Researcher: The target is a DinB-like domain-containing protein from an Acidobacteriota bacterium: MESTMNRRELETLFLTLESTPALLARAASEVPEDSVRQRGTAGGFSLVEHVWHLADLEREAYGVRIRRLLTEDEPVLSNFEGDRVARERMYLRRDLAEGLLAFTTARTRNLQRLREVSAEDWKRAGRQEGIGRIELSDVPRMMTEHDRAHGVEIAELVAELRDRIVPPPSRPPRVSAFA

The starting design is a 69-residue minibinder: MTPEEEIRELIRKGEKRNVLTYAEIRALIRLVPYIDKELKEKVERLAKVAANYGRPGASELLKKLEEIK

Folding the sequences together gives this model.
């Protein structure tokens, strides 16, 4: 019998994970369209890169990991090579709205699958490259942690890009009493 | 703040969040020359988690950590 605390914690994670698509859409609405490819002074991902990274990782990492943990005994799960994938797929050239839809679709599919997981199947385990043994029950927490890291960076990026929209104050004219 | 103090603060932040940000990864890459054997083990664990999440720069950090004896 699963404890009531575990069910409450899991539902909290699901609610948090369900909110990420709306948070990304809000971030996209808060910057001019011509700024979505601009990287901040920290030098990380632009908004379009964040969104496509999240979309592809959701489908190809979390989606694959959930399916394999449910269908295989003790699978060996590889990492998602985010830097290489971002360069090879040229995220900077991709459409932001298409990425938002891809992420929302993949997240919705993953959450639908996770909400149907039986009590017994939450204990199914495998080995994650670089981490070691994980159980399916670890995956929603890992997804939440990953979302939060991108969320911090996106919020900082959006704030910086919105500052660029406001024109700088004009310099006061120099006035000479003679000349 | 000394390089070692900065590294330990980055480790603390990464351990609390369980995921390094890009800025934290870039800072650790810059600080690699100051990472001793004890700190290497802690940073490497965080870098492996970041690589699992596909974080930009995580693979580069892991590569540079391997160059420490």
């Amino acid at each position: 019998m699963e404890s009531t605390m575990n069910r409450r914690e899991l539902e909290t994670l699901f609610l948090t994970l369900e909110s990420t698509p709306a948070l990304l859409a809000r971030a996209a609405s808060e910057v001019p369209e011509d700024s979505v490819r601009q990287r901040g002074t920290a030098g990380g991902f632009s908004l379009v890169e964040h969104v496509w990274h999240l979309a592809d990782l959701e489908r190809e990492a979390y989606g694959v990991r959930i399916r394999r943990l449910l269908t295989e005994d003790e699978p060996v799960l590889s990492n998602f090579e985010g830097d290489r994938v971002a360069r090879e797929r040229m995220y900077l050239r991709r459409d932001l709205a298409e990425g938002l839809l891809a992420f929302t679709t993949a997240r919705t599919r993953n959450l639908q699958r996770l909400r149907e997981v039986s009590a017994e199947d939450w204990k199914r385990a495998g080995r994650q490259e670089g981490i070691g043994r994980i159980e399916l029950s670890d995956v929603p927490r890992m997804m939440t942690e990953h979302d939060r890291a991108h969320g911090v960076e996106i919020a900082e990026l959006v704030a910086e890009l919105r500052d660029r929209i406001v024109p700088p104050p004009s310099r006061p004219p120099r006035v000479s009493a003679f000349a | 703040m000394t390089p070692e103090e900065e590294i330990r603060e980055l480790i603390r932040k990464g351990e609390k969040r369980n995921v390094l940000t890009y800025a934290e990864i870039r800072a650790l890459i810059r600080l690699v020359p100051y990472i001793d054997k004890e700190l290497k083990e802690k940073v490497e664990r965080l870098a492996k988690v970041a690589a699992n999440y596909g974080r930009p720069g995580a693979s580069e950090l892991l590569k540079k950590l391997e160059e420490i004896k």

What does the site look like?

Modeller: Everything said here about binding, structures and outcomes alike, comes from computational prediction rather than measurement. The target offers a helical stretch from Arg141 to Glu153, with Arg65 and the regions around Gly43, Asn79 and Gly130 nearby. Binder residues 18 to 22 meet that helix and the Gly43 loop, while the binder's third helix and following loop reach across the site.

Researcher: Call the best design so far the parent sequence. Is p.Arg55Lys with p.Ala58Val a gain, a loss or neutral for binding?

Modeller: Neutral, by prediction, so the parent sequence stays. In the binder's loop, Arg55 hydrogen-bonds to and rests against target His150, and forms a salt bridge with target Glu153. Lysine keeps only the salt bridge. Binder position 58, in the fourth helix, just grazes target Asp83 either way. The positive charge may matter more than the histidine contact.

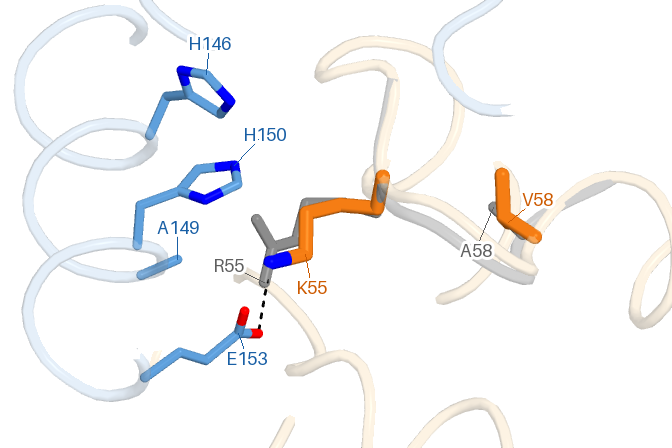
Mutations p.Arg55Lys and p.Ala58Val, with old side chains gray, new ones orange, and target His146, Ala149, His150 and Glu153 blue. Throughout, dashed lines are the polar contacts of just the one model drawn; some don't hold up in repeat predictions, and the text doesn't count them.

Researcher: Is binding better after p.Ala51Phe, or not?

Modeller: No, it is predicted to be worse. Ala51, in the binder's third helix, lightly brushes target Asn79 and Phe80. Phenylalanine presses against that asparagine, while binder Tyr53 loses its hydrogen bond to the backbone of target Met142 and settles against target Glu145. The bulky ring may nudge the helix out of place.

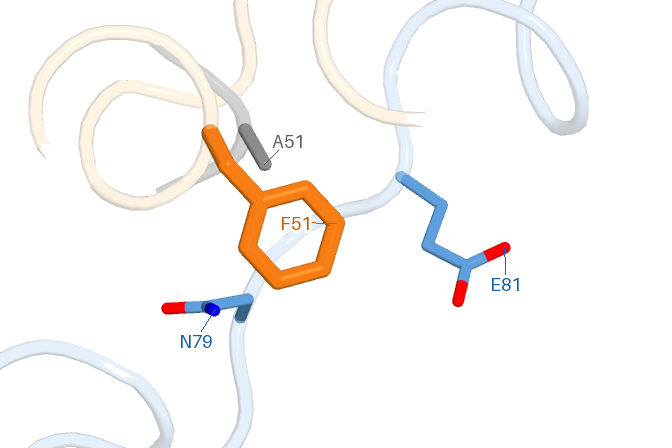
Mutation p.Ala51Phe beside target Asn79 and Glu81.

Researcher: Would the p.Tyr53Arg mutant outcompete the parent sequence for the target?

Modeller: No, it is expected to lose badly. Tyr53, in the binder's third helix, lies against target Met142 and His146 and hydrogen-bonds with them and with target Glu145. The mutant has no reliable bound arrangement. Arginine could pair with glutamate, but probably cannot replace the ring's broad, flat surface.

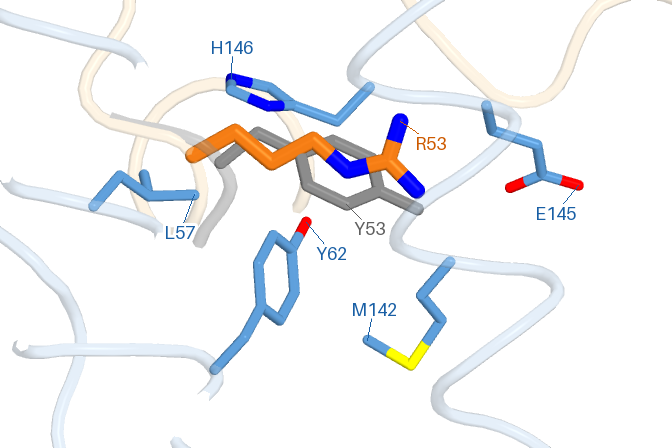
Mutation p.Tyr53Arg, laid onto the parent sequence's pose, with target Leu57, Tyr62, Met142, Glu145 and His146.

Researcher: How would you label p.Arg17Tyr: gain, loss or neutral?

Modeller: A predicted gain, and this mutant becomes the parent sequence. Arg17, in the binder's first helix, hardly reaches target Glu145 and Arg148, whereas tyrosine lies against that arginine. The benefit could come from the new packing or from removing a positive charge near another. It comes despite binder Tyr53 losing its hydrogen bond to the backbone of target Met142.

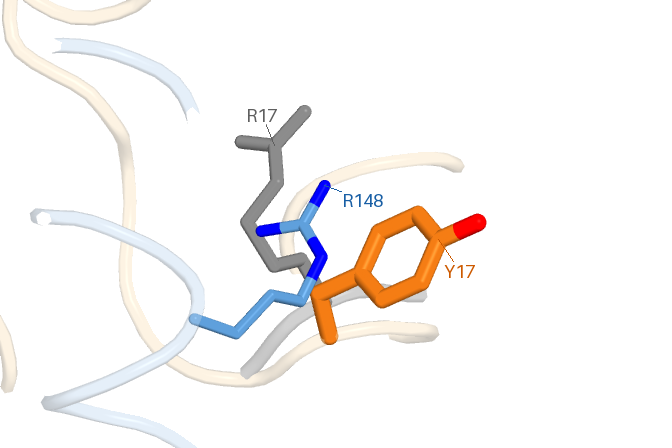
Mutation p.Arg17Tyr beside target Arg148.

Researcher: Does p.Tyr22Arg improve binding?

Modeller: No, the prediction is far worse. Tyr22, in the binder's second helix, covers target Gly43 and Gly44, hydrogen-bonds to the former's backbone, and uses its own backbone to bond with target Glu153. The mutant cannot be placed with confidence. Glycines leave the backbone exposed, which probably suits a flat ring better than a flexible, charged chain.

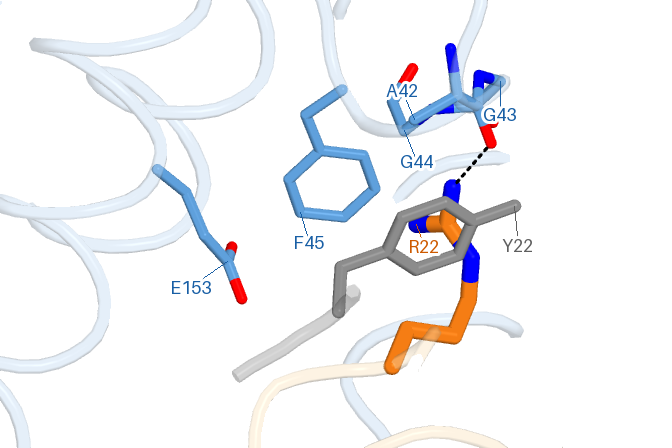
Mutation p.Tyr22Arg with target Ala42, Gly43, Gly44, Phe45 and Glu153.

Researcher: Would p.Thr21His win out over the parent sequence?

Modeller: No, it is predicted to lose by a wide margin. The binder's loop residue Thr21 nestles against target Ala149, Val152 and Glu153. With histidine, no dependable complex emerges. Its ring may be the wrong size or shape for a spot so close to the target helix.

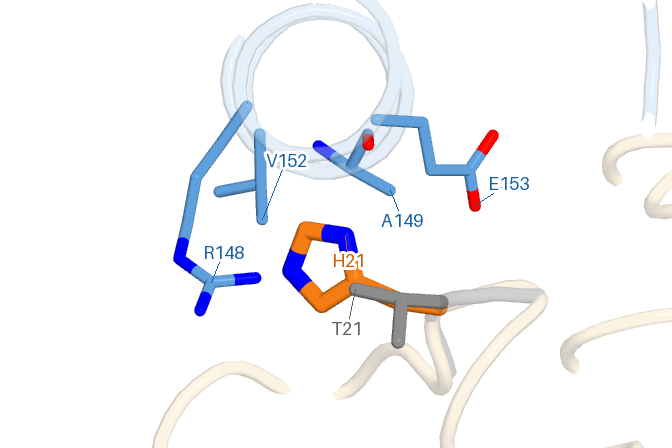
Mutation p.Thr21His, laid onto the parent sequence's pose, with target Arg148, Ala149, Val152 and Glu153.

Researcher: Gain, loss or neutral for p.Thr21Ile with p.Ser59Glu?

Modeller: A computed gain, and both mutations are carried forward. Isoleucine keeps contact with target Ala149 and Glu153, though not Val152. It branches like threonine but is more hydrophobic, which may suit this patch. In the binder's fourth helix, Ser59 has no stable contact, and glutamate puts a like charge near target Glu81, normally a drawback. Binder Asn52 also gains hydrogen bonds to target Arg65 and Gln128. Neither mutation can be credited alone.

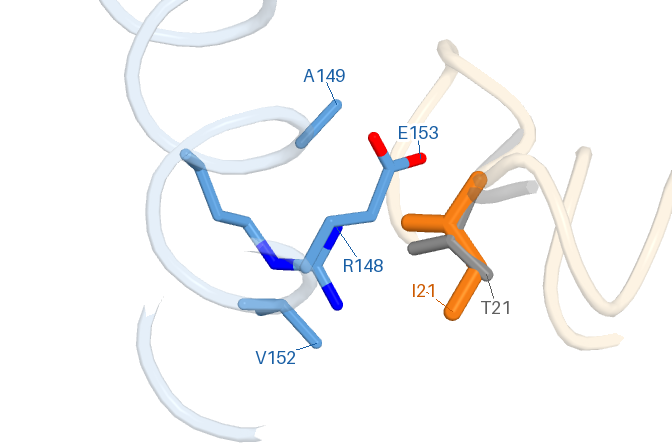
Mutation p.Thr21Ile with target Arg148, Ala149, Val152 and Glu153.

Researcher: Is binding better with p.Val19Gln and p.Ala51Thr together?

Modeller: No, it is modelled as worse. Val19, in a binder loop, sits against target Glu145 and Ala149; glutamine shifts to target His146 and Ala149. Threonine at binder position 51 turns a light touch into packing against target Asn79. That echoes the phenylalanine mutant and suggests position 51 prefers a small residue, although either mutation could be responsible.

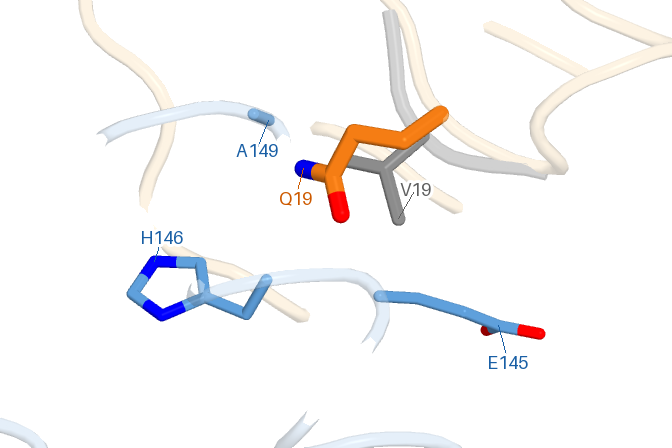
Mutation p.Val19Gln with target Glu145, His146 and Ala149.

Researcher: Would p.Val19Thr outcompete the parent sequence?

Modeller: Plausibly not; they look evenly matched in the predictions, and valine stays. Threonine only skims target Glu145 and Ala149, where valine makes fuller contact. Their similar branched shapes may be enough to preserve the binder's loop.

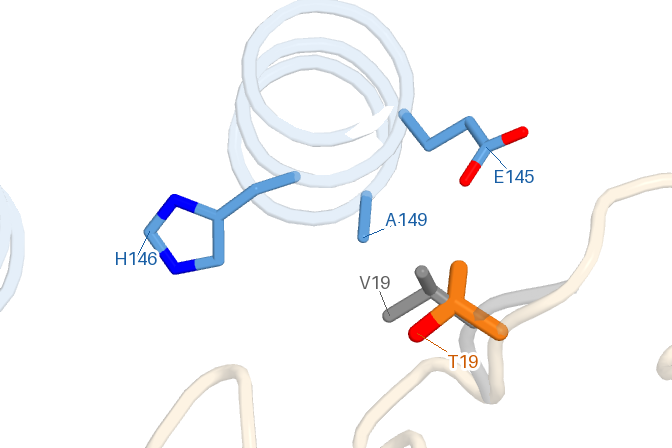
Mutation p.Val19Thr with target Glu145, His146 and Ala149.

Researcher: What label does p.Tyr22Arg get on the present parent sequence?

Modeller: A large predicted loss, again. This time the mutant can be placed: arginine keeps the backbone hydrogen bond to target Glu153 and leans on that residue, but abandons target Gly43 and Gly44. This supports the idea that covering the glycines matters.

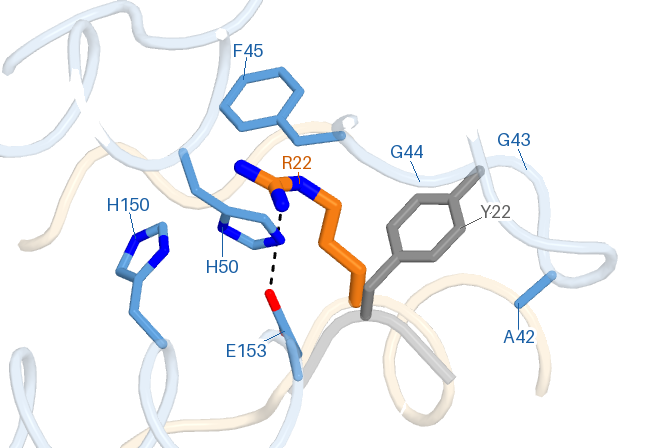
Mutation p.Tyr22Arg with target residues including Gly43, Gly44, His50, His150 and Glu153.

Researcher: Is binding better after p.Leu20Asn?

Modeller: No, it is predicted to be much worse. Leu20, in the binder's loop, scarcely meets target Ala149, yet the mutant has no trustworthy pose. Target contacts don't explain this. Leucine may support the binder's own fold in a way that polar asparagine cannot.

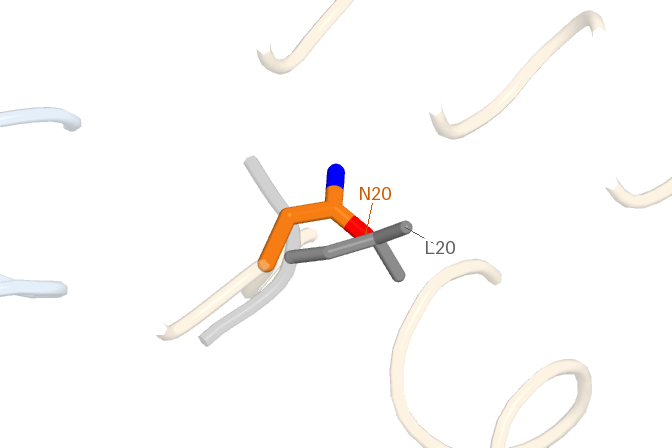
Mutation p.Leu20Asn, with no target residue near enough to draw.

Researcher: Would a mutant with p.Asn18Val and p.Tyr22Gly beat the parent sequence?

Modeller: No, it is expected to fall far behind. At binder loop position 18, valine still touches target Glu145 but loses asparagine's hydrogen bond to it. Glycine keeps the backbone bond to target Glu153 but uncovers target Gly43 and Gly44. Elsewhere, binder Arg26 gains a hydrogen bond to the backbone of target Ala42, and binder Asn52 trades its bonds with target Arg65 and Gln128 for target Asn79 and the Glu129 backbone. The missing ring is a likely cause, though the mutations aren't separated.

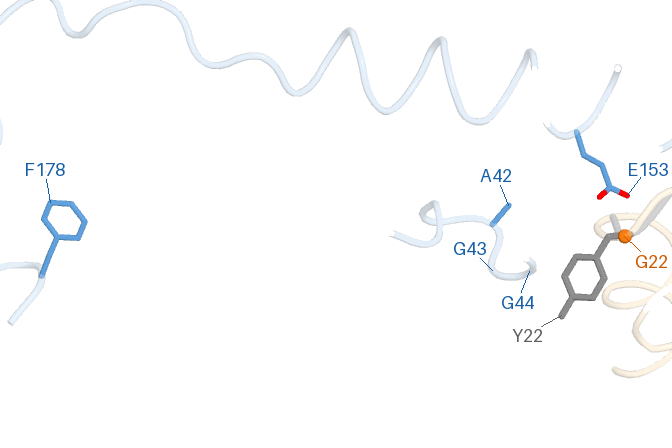
Mutation p.Tyr22Gly with target Ala42, Gly43, Gly44, Glu153 and Phe178.

Researcher: Is p.Lys48Met a gain, a loss or neutral?

Modeller: A predicted loss. At this position in the binder's third helix, both side chains rest on target Gly130. Binder Glu59 is also no longer close to target Glu81, which should if anything help. The contacts leave this result unexplained.

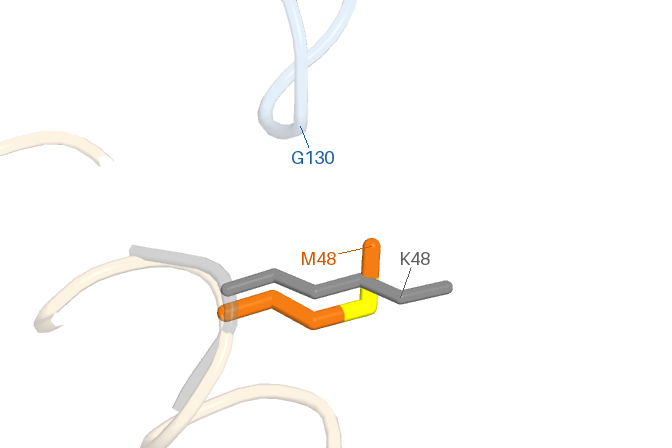
Mutation p.Lys48Met beside target Gly130.

Researcher: Is binding better after p.Asn52Ser, or not?

Modeller: Better, yes, in the prediction, and serine joins the parent sequence. This third-helix position gives up its side-chain hydrogen bonds to target Arg65 and Gln128, while keeping its backbone bond to that arginine and its packing with target Gln128 and Ile131. Binder Val49 now meets target Ile131, and binder Tyr53 lies against target Glu145. A smaller side chain may let the helix seat more closely, outweighing the lost bonds.

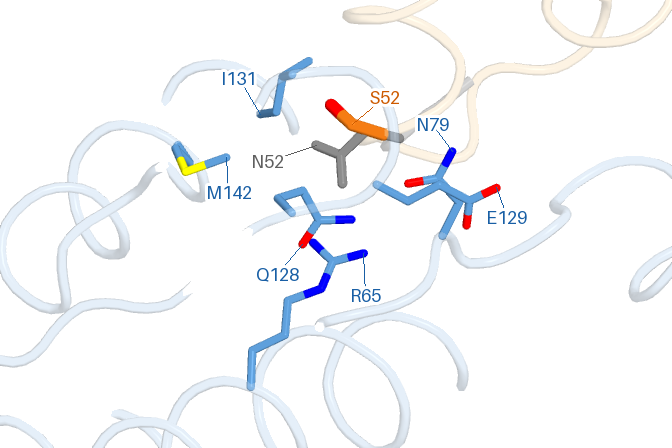
Mutation p.Asn52Ser with target Arg65, Asn79, Gln128, Glu129, Ile131 and Met142.

Researcher: Would p.Tyr22Val with p.Arg26Lys outcompete that parent sequence?

Modeller: No, the predictions suggest it would lose. Valine touches target Gly44 and Glu153 and keeps the backbone hydrogen bond, but misses target Gly43. Further along the binder's second helix, lysine contacts that glycine, replacing arginine's hydrogen bond to the backbone of target Ala42. Binder Tyr53 also stops packing against target Glu145. The pair may cover the target loop only imperfectly, but the blame can't be divided.

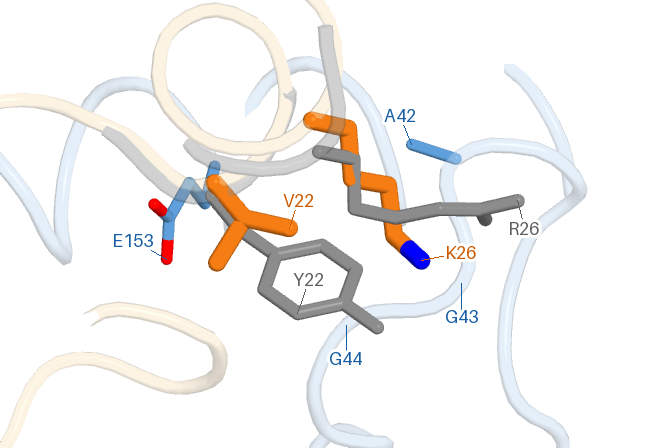
Mutations p.Tyr22Val and p.Arg26Lys with target Ala42, Gly43, Gly44 and Glu153.

Researcher: How would you label p.Lys48Phe?

Modeller: Neutral as modelled, so lysine stays. Phenylalanine also rests on target Gly130, and binder Glu59 again ends up away from target Glu81. A positive charge therefore seems unnecessary here, though it is unclear why methionine fares worse with the same contact.

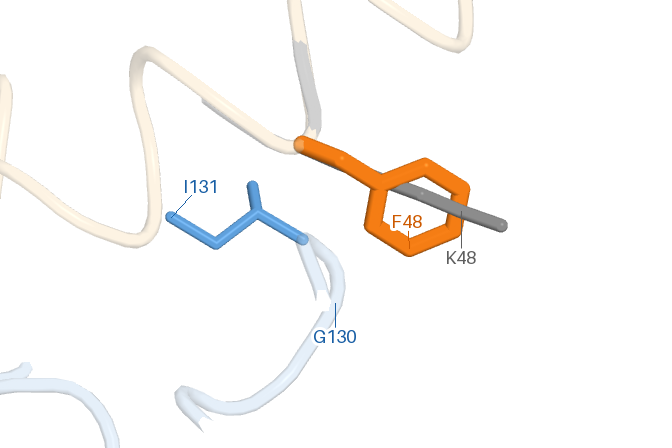
Mutation p.Lys48Phe beside target Gly130 and Ile131.

Researcher: Does p.Tyr17Ala make binding better?

Modeller: Not better; it is predicted to be about unchanged, and tyrosine stays. Alanine gives up nearly all of the ring's contact with target Arg148 at no evident cost. The earlier gain at binder position 17 may therefore owe more to removing arginine than to adding tyrosine.

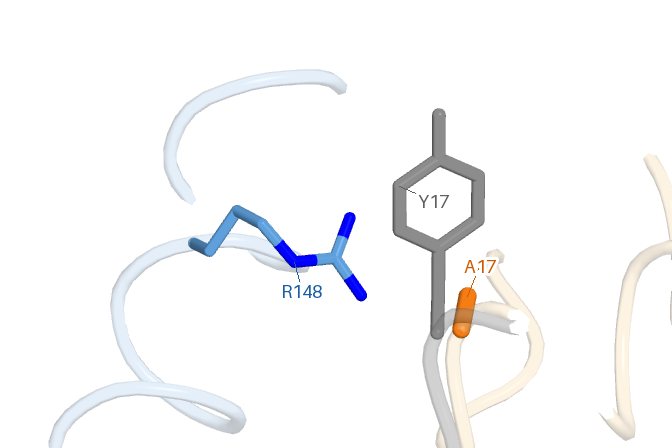
Mutation p.Tyr17Ala beside target Arg148.

Researcher: Which design is best overall?

Modeller: The one carrying p.Arg17Tyr, p.Thr21Ile, p.Asn52Ser and p.Ser59Glu: MTPEEEIRELIRKGEKYNVLIYAEIRALIRLVPYIDKELKEKVERLAKVAASYGRPGAEELLKKLEEIK

It is predicted to be far better than the start, and its modelled interface is confident.

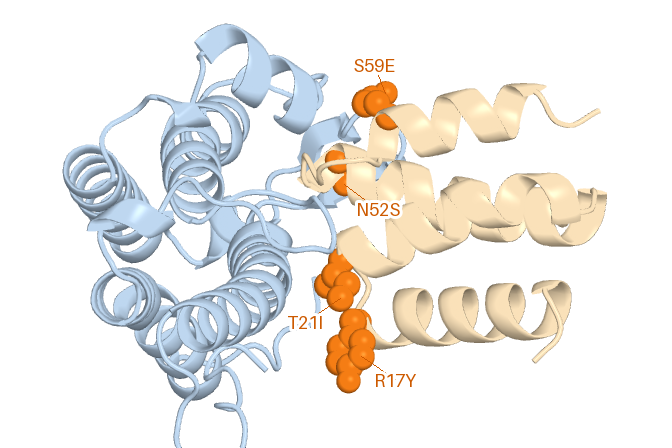
The whole final complex, with the target pale blue, the binder pale orange, and side chains that differ from the start as orange spheres.

Researcher: What does this target want from a binder?

Modeller: The predictions favor aromatic anchors: binder Tyr22 over target Gly43 and Gly44, and binder Tyr53 against target Met142, Glu145 and His146. Along the target helix, they favor compact, branched residues at binder positions 19 and 21, leucine between them, and an uncharged residue at 17, near target Arg148. In the binder's third helix they favor small side chains, alanine at 51 and serine at 52, while 48 accepts lysine or phenylalanine. Arginine or lysine at binder position 55 can pair with target Glu153. Binder Asn18 and Arg26 add hydrogen bonds, but their individual worth, like that of binder Glu59, is untested.

On the binder, the predictions argue against replacing either tyrosine anchor, and against arginine at 17, asparagine at 20, histidine at 21, methionine at 48 and extra bulk at 51.